# Editing a minibinder against a VapC toxin

The target is a VapC family toxin from a type II toxin-antitoxin system of an unclassified Geothrix.

Target sequence: MKRFLLDSNVCIACLRRKPWALKALAGVSRASVAVSPLTVGELVIGAHLSEDPNRELSKVEEFLRPIQVLPFGREEAYQWAALDAQLRRLGNRIETEDAMIAATALAHEMILVTGNTKHFNRVKGLKVVDWEHHPPKGGSGS

Starting binder: DWPLLRVLLRDVADGMTPAEEEAEWQRFVRAVVNGDEAVLEEFAEPDDSPRNRGYNEVLRRRRRRRRRRR

The predicted pose of the binder on its target:
């Protein structure tokens, strides 16, 4: 069963009610999606910076309530270190937050869902999809 | 049944009576289930809405960090 780790740009698209994001989310099982703590932090930052932080934070909390938040502990840290070292040796370093999200997906054998595929395609072994341009095949009868 | 869809509608429901909000909720859920993009687009929030200022900053930070000299 495919499992999906959502990047913050996907979650923000949902919060904005973008049709592609709503359709994509409706096309996958709730049990198949998760977020990293980095994504949670970015959504909460966005809420704090909004014109009505308390209202926006309430929305973020309710949005996240049914979504599993994966840990960033020892296993993820080892994945992150190995990934960062590999990218440094190749001269292809990516930002720390991106590397930690990629490490989370690798540690849990998940597909990373993001609109920022170019950065993440540098990461060996990471499966990446862009649901805006490649919608999941859910909801279709066969 | 996605309970999170109700919270997403909260900004659209501002100023509505409970009856109006329920009608909009049913229309929204139907559009999501059916993939009705024309109706879903009516619900979409513009990217430049003031409500999106914080999220725009988060997205901009992720897209523009590479502009630093290395």
């Amino acid at each position: 069963m495919k499992r999906f780790l959502l990047d913050s740009n996907v979650c923000i698209a949902c919060l904005r009610r973008k049709p592609w994001a709503l359709k994509a989310l409706a096309g996958v099982s709730r049990a198949s999606v998760a977020v990293s703590p980095l994504t949670v932090g970015e959504l909460v930052i966005g809420a704090h910076l909004s014109e009505d932080p308390n209202r926006e934070l309430s929305k973020v909390e309710e949005f996240l309530r049914p979504i599993q938040v994966l840990p960033f502990g020892r296993e993820e840290a080892y994945q992150w270190a190995a990934l960062d070292a590999q990218l440094r040796r190749l001269g292809n370093r990516i930002e720390t937050e991106d590397a930690m999200i990629a490490a989370t997906a690798l540690a849990h054998e998940m597909i990373l869902v993001t609109g920022n595929t170019k950065h993440f395609n540098r990461v060996k072994g990471l499966k990446v999809v862009d649901w805006e341009h490649h919608p999941p095949k859910g909801g279709s009868g066969s | 049944d996605w309970p999170l869809l109700r919270v997403l509608l909260r900004d659209v429901a501002d100023g509505m009576t409970p009856a109006e909000e329920e009608a909009e909720w049913q229309r929204f859920v139907r559009a999501v289930v059916n993939g009705d993009e024309a109706v879903l687009e009516e619900f979409a929030e513009p990217d430049d809405s003031p409500r999106n200022r914080g999220y725009n900053e988060v997205l901009r930070r992720r897209r523009r960090r590479r502009r630093r000299r290395r």

All structures and outcomes below are computed predictions, and none has been checked by experiment.

## 1. A44M and G54A

Binder A44, in a loop, grazes target R16, R17 and P19, while G54, in helix 4, grazes target G46, L49 and S50. The edits are predicted to be harmless but no help, so the starting design remains the baseline. M44 rests against target R17, K18 and P19, and A54 against target L49 and S50, but this closer contact brings no net gain.

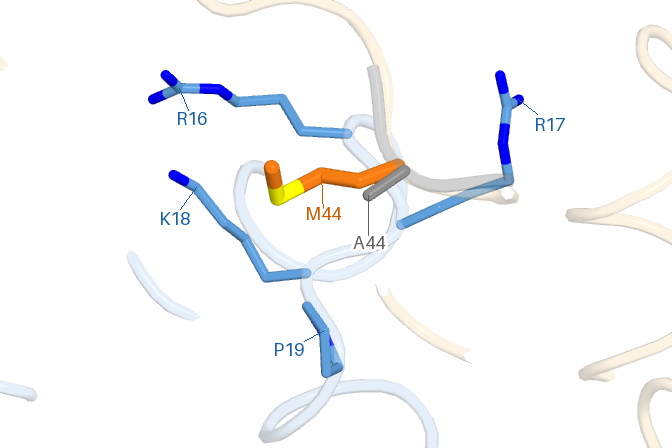
A44M beside target R16, R17, K18 and P19, with the old side chain gray, the new one orange and target residues blue. Each close-up shows one of several predicted models, with close polar atoms joined by dashes; the text counts only contacts that most of the models share.

## 2. G35D

Binder G35 sits in a loop, just within reach of target K23. With aspartate there, the modelled interaction gets stronger, and this variant becomes the baseline. D35 forms a salt bridge with that lysine, and pairing opposite charges is the likely source of the gain.

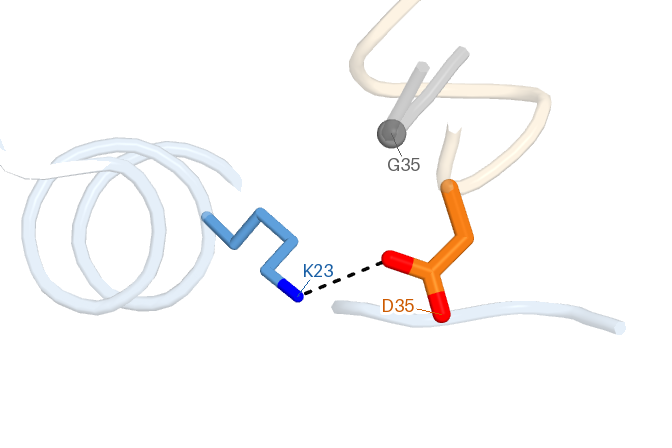
G35D beside target K23.

## 3. D47N and Y55K

Binder loop residue D47 forms salt bridges with target R16 and K18. Y55, in helix 4, contacts target I12, L15 and G46 and hydrogen-bonds to E56. The calculation has no clear preference, so the baseline stays. N47 holds the same partners through hydrogen bonds, while K55 pairs with target E56 but approaches the positive K59. Gains and losses may cancel.

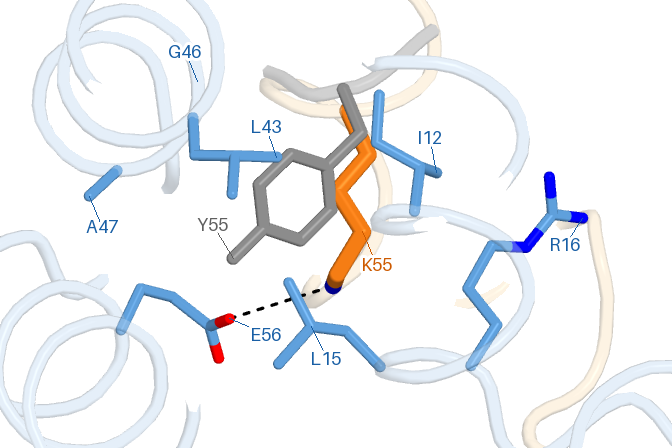
Y55K among target I12, L15, R16, L43, G46, A47 and E56.

## 4. F43D and L59I

Binder F43, in helix 3, makes a backbone hydrogen bond to target R17, and L59, in helix 4, lies against target N9 and I12. The variant is strongly disfavored by the calculation and is dropped. The model cannot place it reliably, so there are no new contacts to interpret. Losing the aromatic ring or putting a β-branched residue in a helix could each disturb the binder's shape.

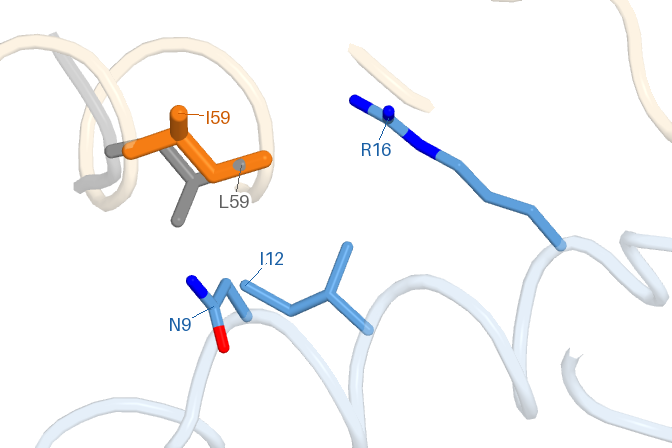
L59I with target N9, I12 and R16.

## 5. R10Q and L40F

Binder R10, in helix 1, forms a salt bridge with target E62, and L40, in helix 3, touches target P19 and K23. The modelled interaction gets much weaker, and neither edit is kept. Q10 only skims target K59 and E62, while F40 retains the leucine's partners. The lost charge pair and the added bulk are both plausible causes.

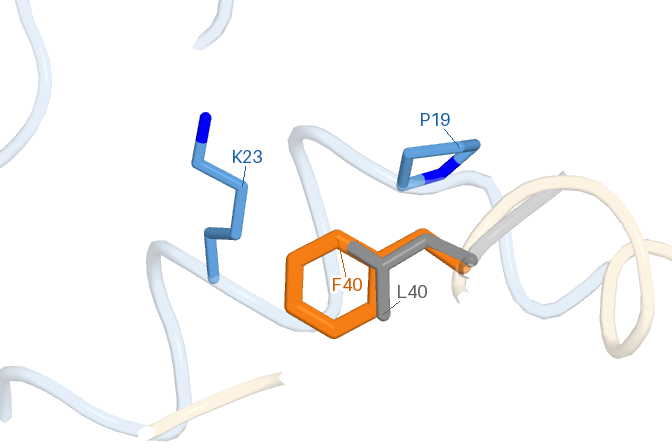
L40F beside target P19 and K23.

## 6. V7Y and V32L

Binder V7, in helix 1, leans on target E62, while V32, in helix 2, hardly reaches target A26. Together the edits are predicted to be harmful, and the baseline stands. L32 now meets target K23, but Y7 makes only glancing contact with target K59 and E62. The large ring may fit poorly, though either edit could be responsible.

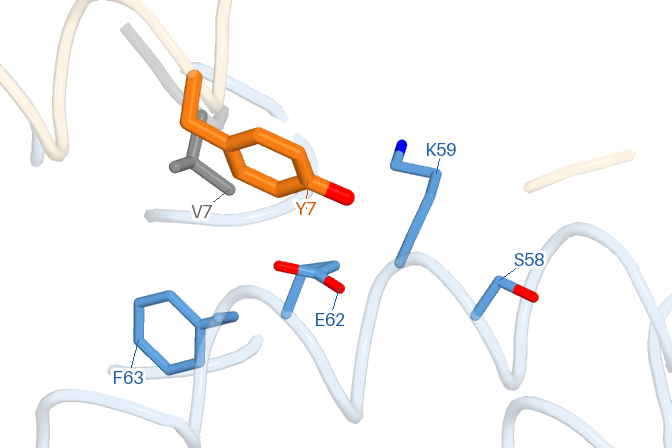
V7Y near target S58, K59, E62 and F63.

## 7. D14L and R69S

Both binder residues lie in loops. D14 pairs with target R55, and R69 pairs with target E95 while sitting near the like-charged R93. The modelled interaction is about unchanged, so the edits are not carried forward. Both salt bridges go, but S69 touches target I94, hydrogen-bonds to the E95 backbone and removes the repulsion, which may compensate.

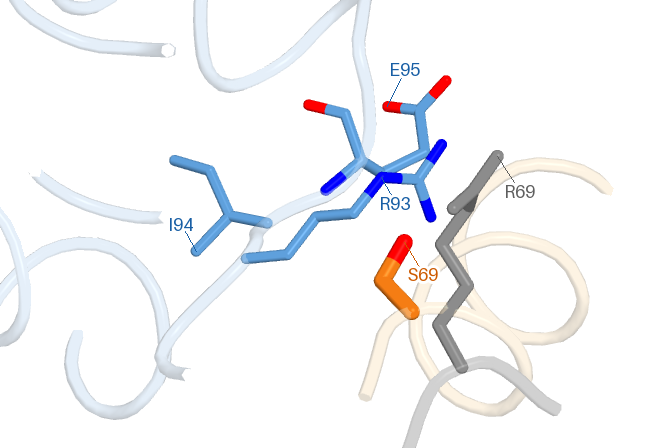
R69S beside target R93, I94 and E95.

## 8. L40F

Binder L40, which touches target P19 and K23, now changes alone. The edit is disfavored by the calculation, and leucine stays. F40 has the same target neighbors, so the contacts do not explain the loss. Variant 5 falls further, which suggests that R10Q carries its own cost there.

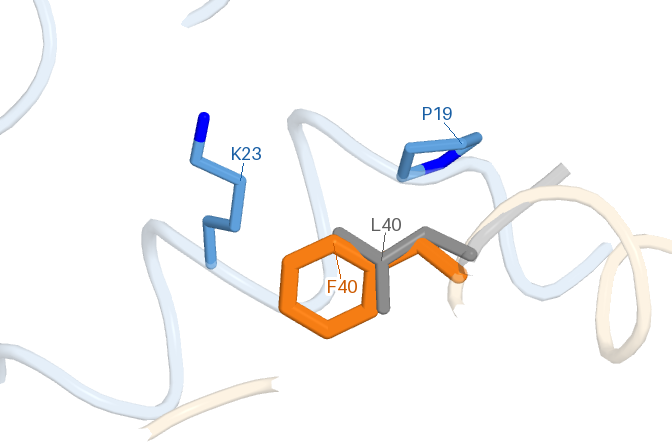
L40F against target P19 and K23.

## 9. W2Y and V7P

Binder W2, in the opening loop, brushes target A26, and V7 rests on target E62. This pair is predicted to be helpful and becomes the baseline, alongside G35D.

Y2 settles against target A26, and P7 reaches target P66 as well as E62. Binder P3 and L4 gain contact with target R30, while binder D1 loses its hydrogen bonds to the target backbone. The whole N-terminal segment seems to sit better, though neither edit can be credited alone.

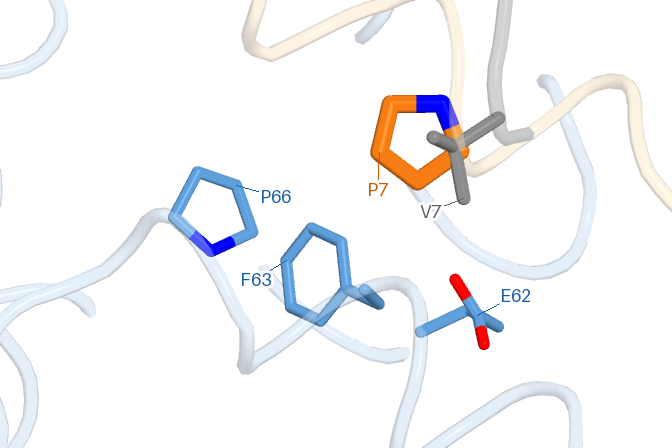
V7P beside target E62, F63 and P66.

## 10. L8F and N52T

Binder L8, in helix 1, nestles against target C14, L15 and F63 and makes a backbone hydrogen bond to R17. N52, in helix 4, hydrogen-bonds to target R16. The modelled interaction gets weaker, so both edits are discarded. T52 still bonds to that arginine, but F8 reaches toward target L22 and L25, giving up L15 and the R17 hydrogen bond. This hydrophobic patch may suit leucine's shape better.

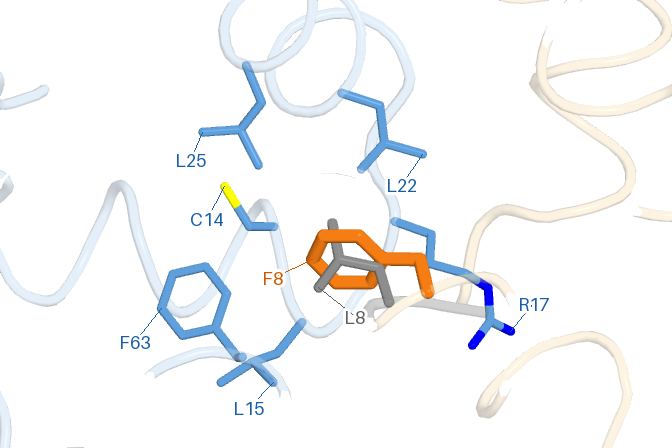
L8F among target C14, L15, R17, L22, L25 and F63.

## 11. R53K

Binder R53, in helix 4, forms a salt bridge with target E51. Lysine is predicted to be harmless, without displacing the baseline. K53 only grazes target L49 and E51, so the lost bridge probably contributes little.

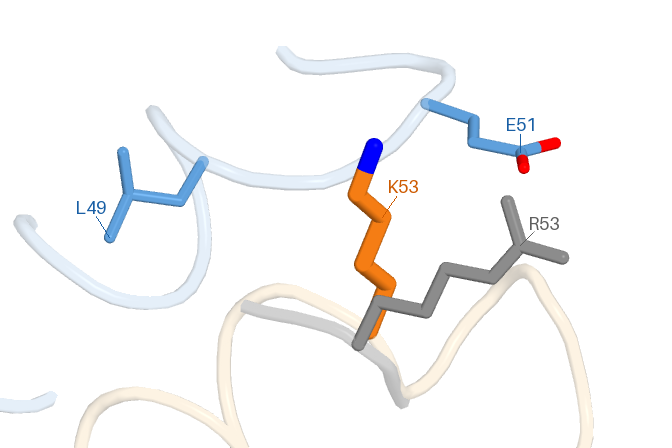
R53K near target L49 and E51.

## 12. E45I and Y55F

Binder loop residue E45 bonds backbone to backbone with target R16 and forms a salt bridge with R17. Binder Y55 lies among target I12, L15, G46, A47 and V60 and hydrogen-bonds to E56. The variant is favored by the calculation, and both edits join the baseline.

I45 keeps the backbone bond and lies along target R16 and R17, whose side chains have nonpolar stems. F55 loses its hydrogen bond but occupies much the same pocket, now touching target L43. Nonpolar packing may be worth more than a polar bond at one or both sites.

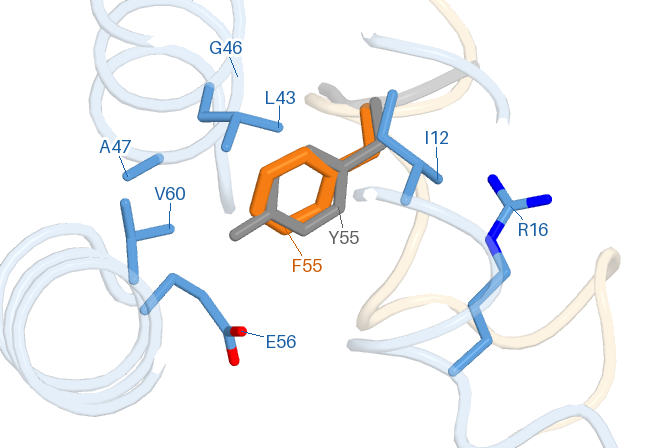
Y55F among target I12, R16, L43, G46, A47, E56 and V60.

## 13. L59F

Binder L59 fits against target N9 and I12. Phenylalanine is predicted to be very harmful and is not kept. F59 loses target I12, the binder shifts, and its N-terminal residues lose contacts with target L25, A26 and R30. The ring is probably too bulky for helix 4 to sit as before.

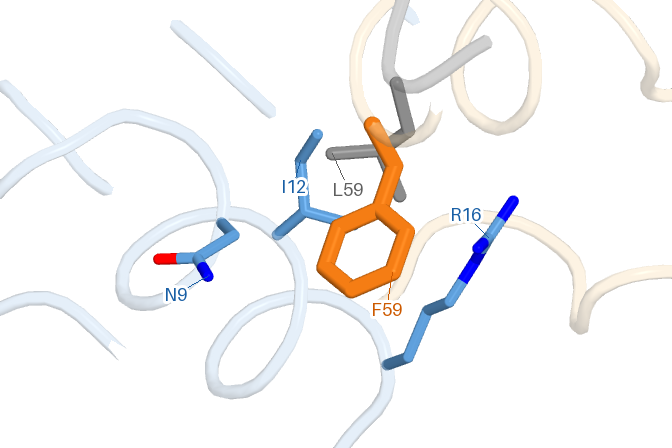
L59F with target N9, I12 and R16.

## 14. R70N

The binder's C-terminal R70 has only marginal contact with target R93. The calculation is indifferent to the edit, and the baseline holds. N70 is just as loosely engaged, suggesting that this position matters little.

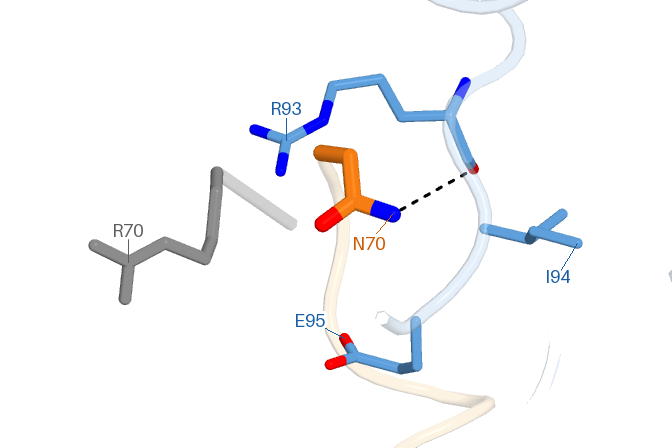
R70N near target R93, I94 and E95.

## 15. R61N

Binder R61, in helix 4, lightly touches target I45 and L49. Asparagine is heavily disfavored by the calculation, so arginine stays. No dependable bound arrangement emerges, and the arginine's sparse contacts do not explain why. One possibility is that asparagine, a poor helix former, unsettles helix 4.

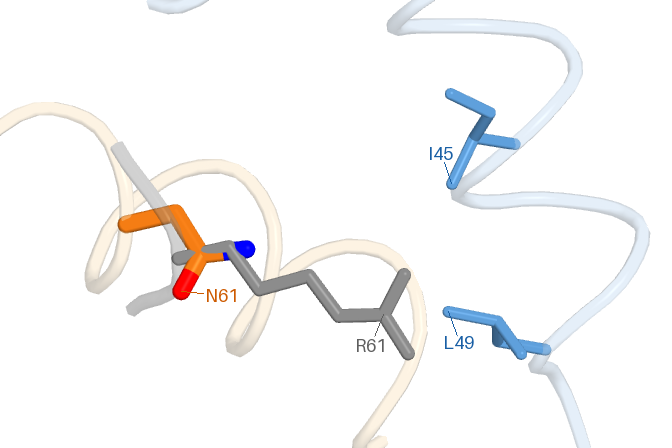
R61N with target I45 and L49.

## 16. I45H and D47A

Binder I45 lies along target R16 and R17, and D47 forms salt bridges with target R16 and K18. The modelled interaction gets far weaker, and the baseline is retained. H45 preserves the isoleucine's contacts and adds a hydrogen bond to target R17, whereas A47 has no lasting partner. Since variant 3 tolerates asparagine at 47, losing polar contact there is a likely cause, although H45 may contribute.

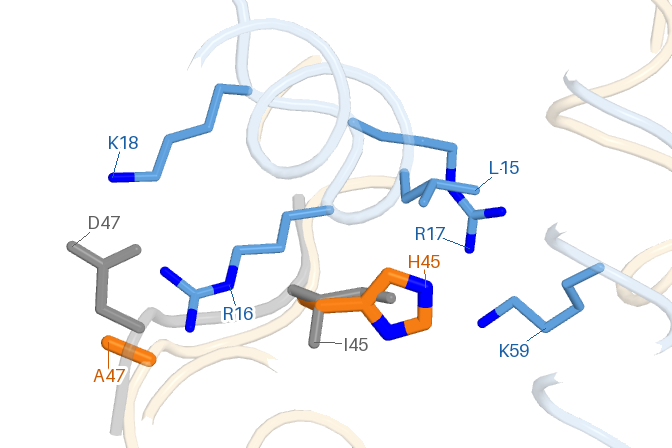
I45H and D47A near target L15, R16, R17, K18 and K59.

## What the predictions favor

The best design carries W2Y, V7P, G35D, E45I and Y55F, and its modelled interaction is far stronger than the starting binder's.

Final binder: DYPLLRPLLRDVADGMTPAEEEAEWQRFVRAVVNDDEAVLEEFAIPDDSPRNRGFNEVLRRRRRRRRRRR

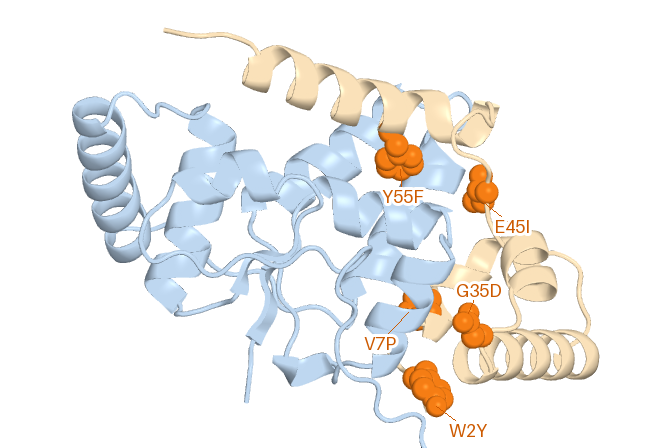
The final complex, with the target pale blue, the binder pale orange and the side chains that differ from the start as orange spheres.

The predictions favor nonpolar side chains sized to their sites: binder L59 against target N9 and I12, L40 against target P19, and probably L8 against target C14, L15 and F63. Binder I45 and F55 are favored as a pair, as are Y2 and P7.

Around these, they favor complementary polar groups: an acid at binder 35 for target K23, probably an acid or amide at 47 for target R16 and K18, and probably arginine at 10 for target E62. Binder R62, R65 and R66 meet the target's acidic cluster of D7, E42, E97 and D98, although no variant tests them.

The edits to avoid are phenylalanine at binder 40 or 59, asparagine at 61, and the strongly disfavored pairs F43D with L59I and I45H with D47A. Extra bulk alone is no reliable route to stronger predicted binding.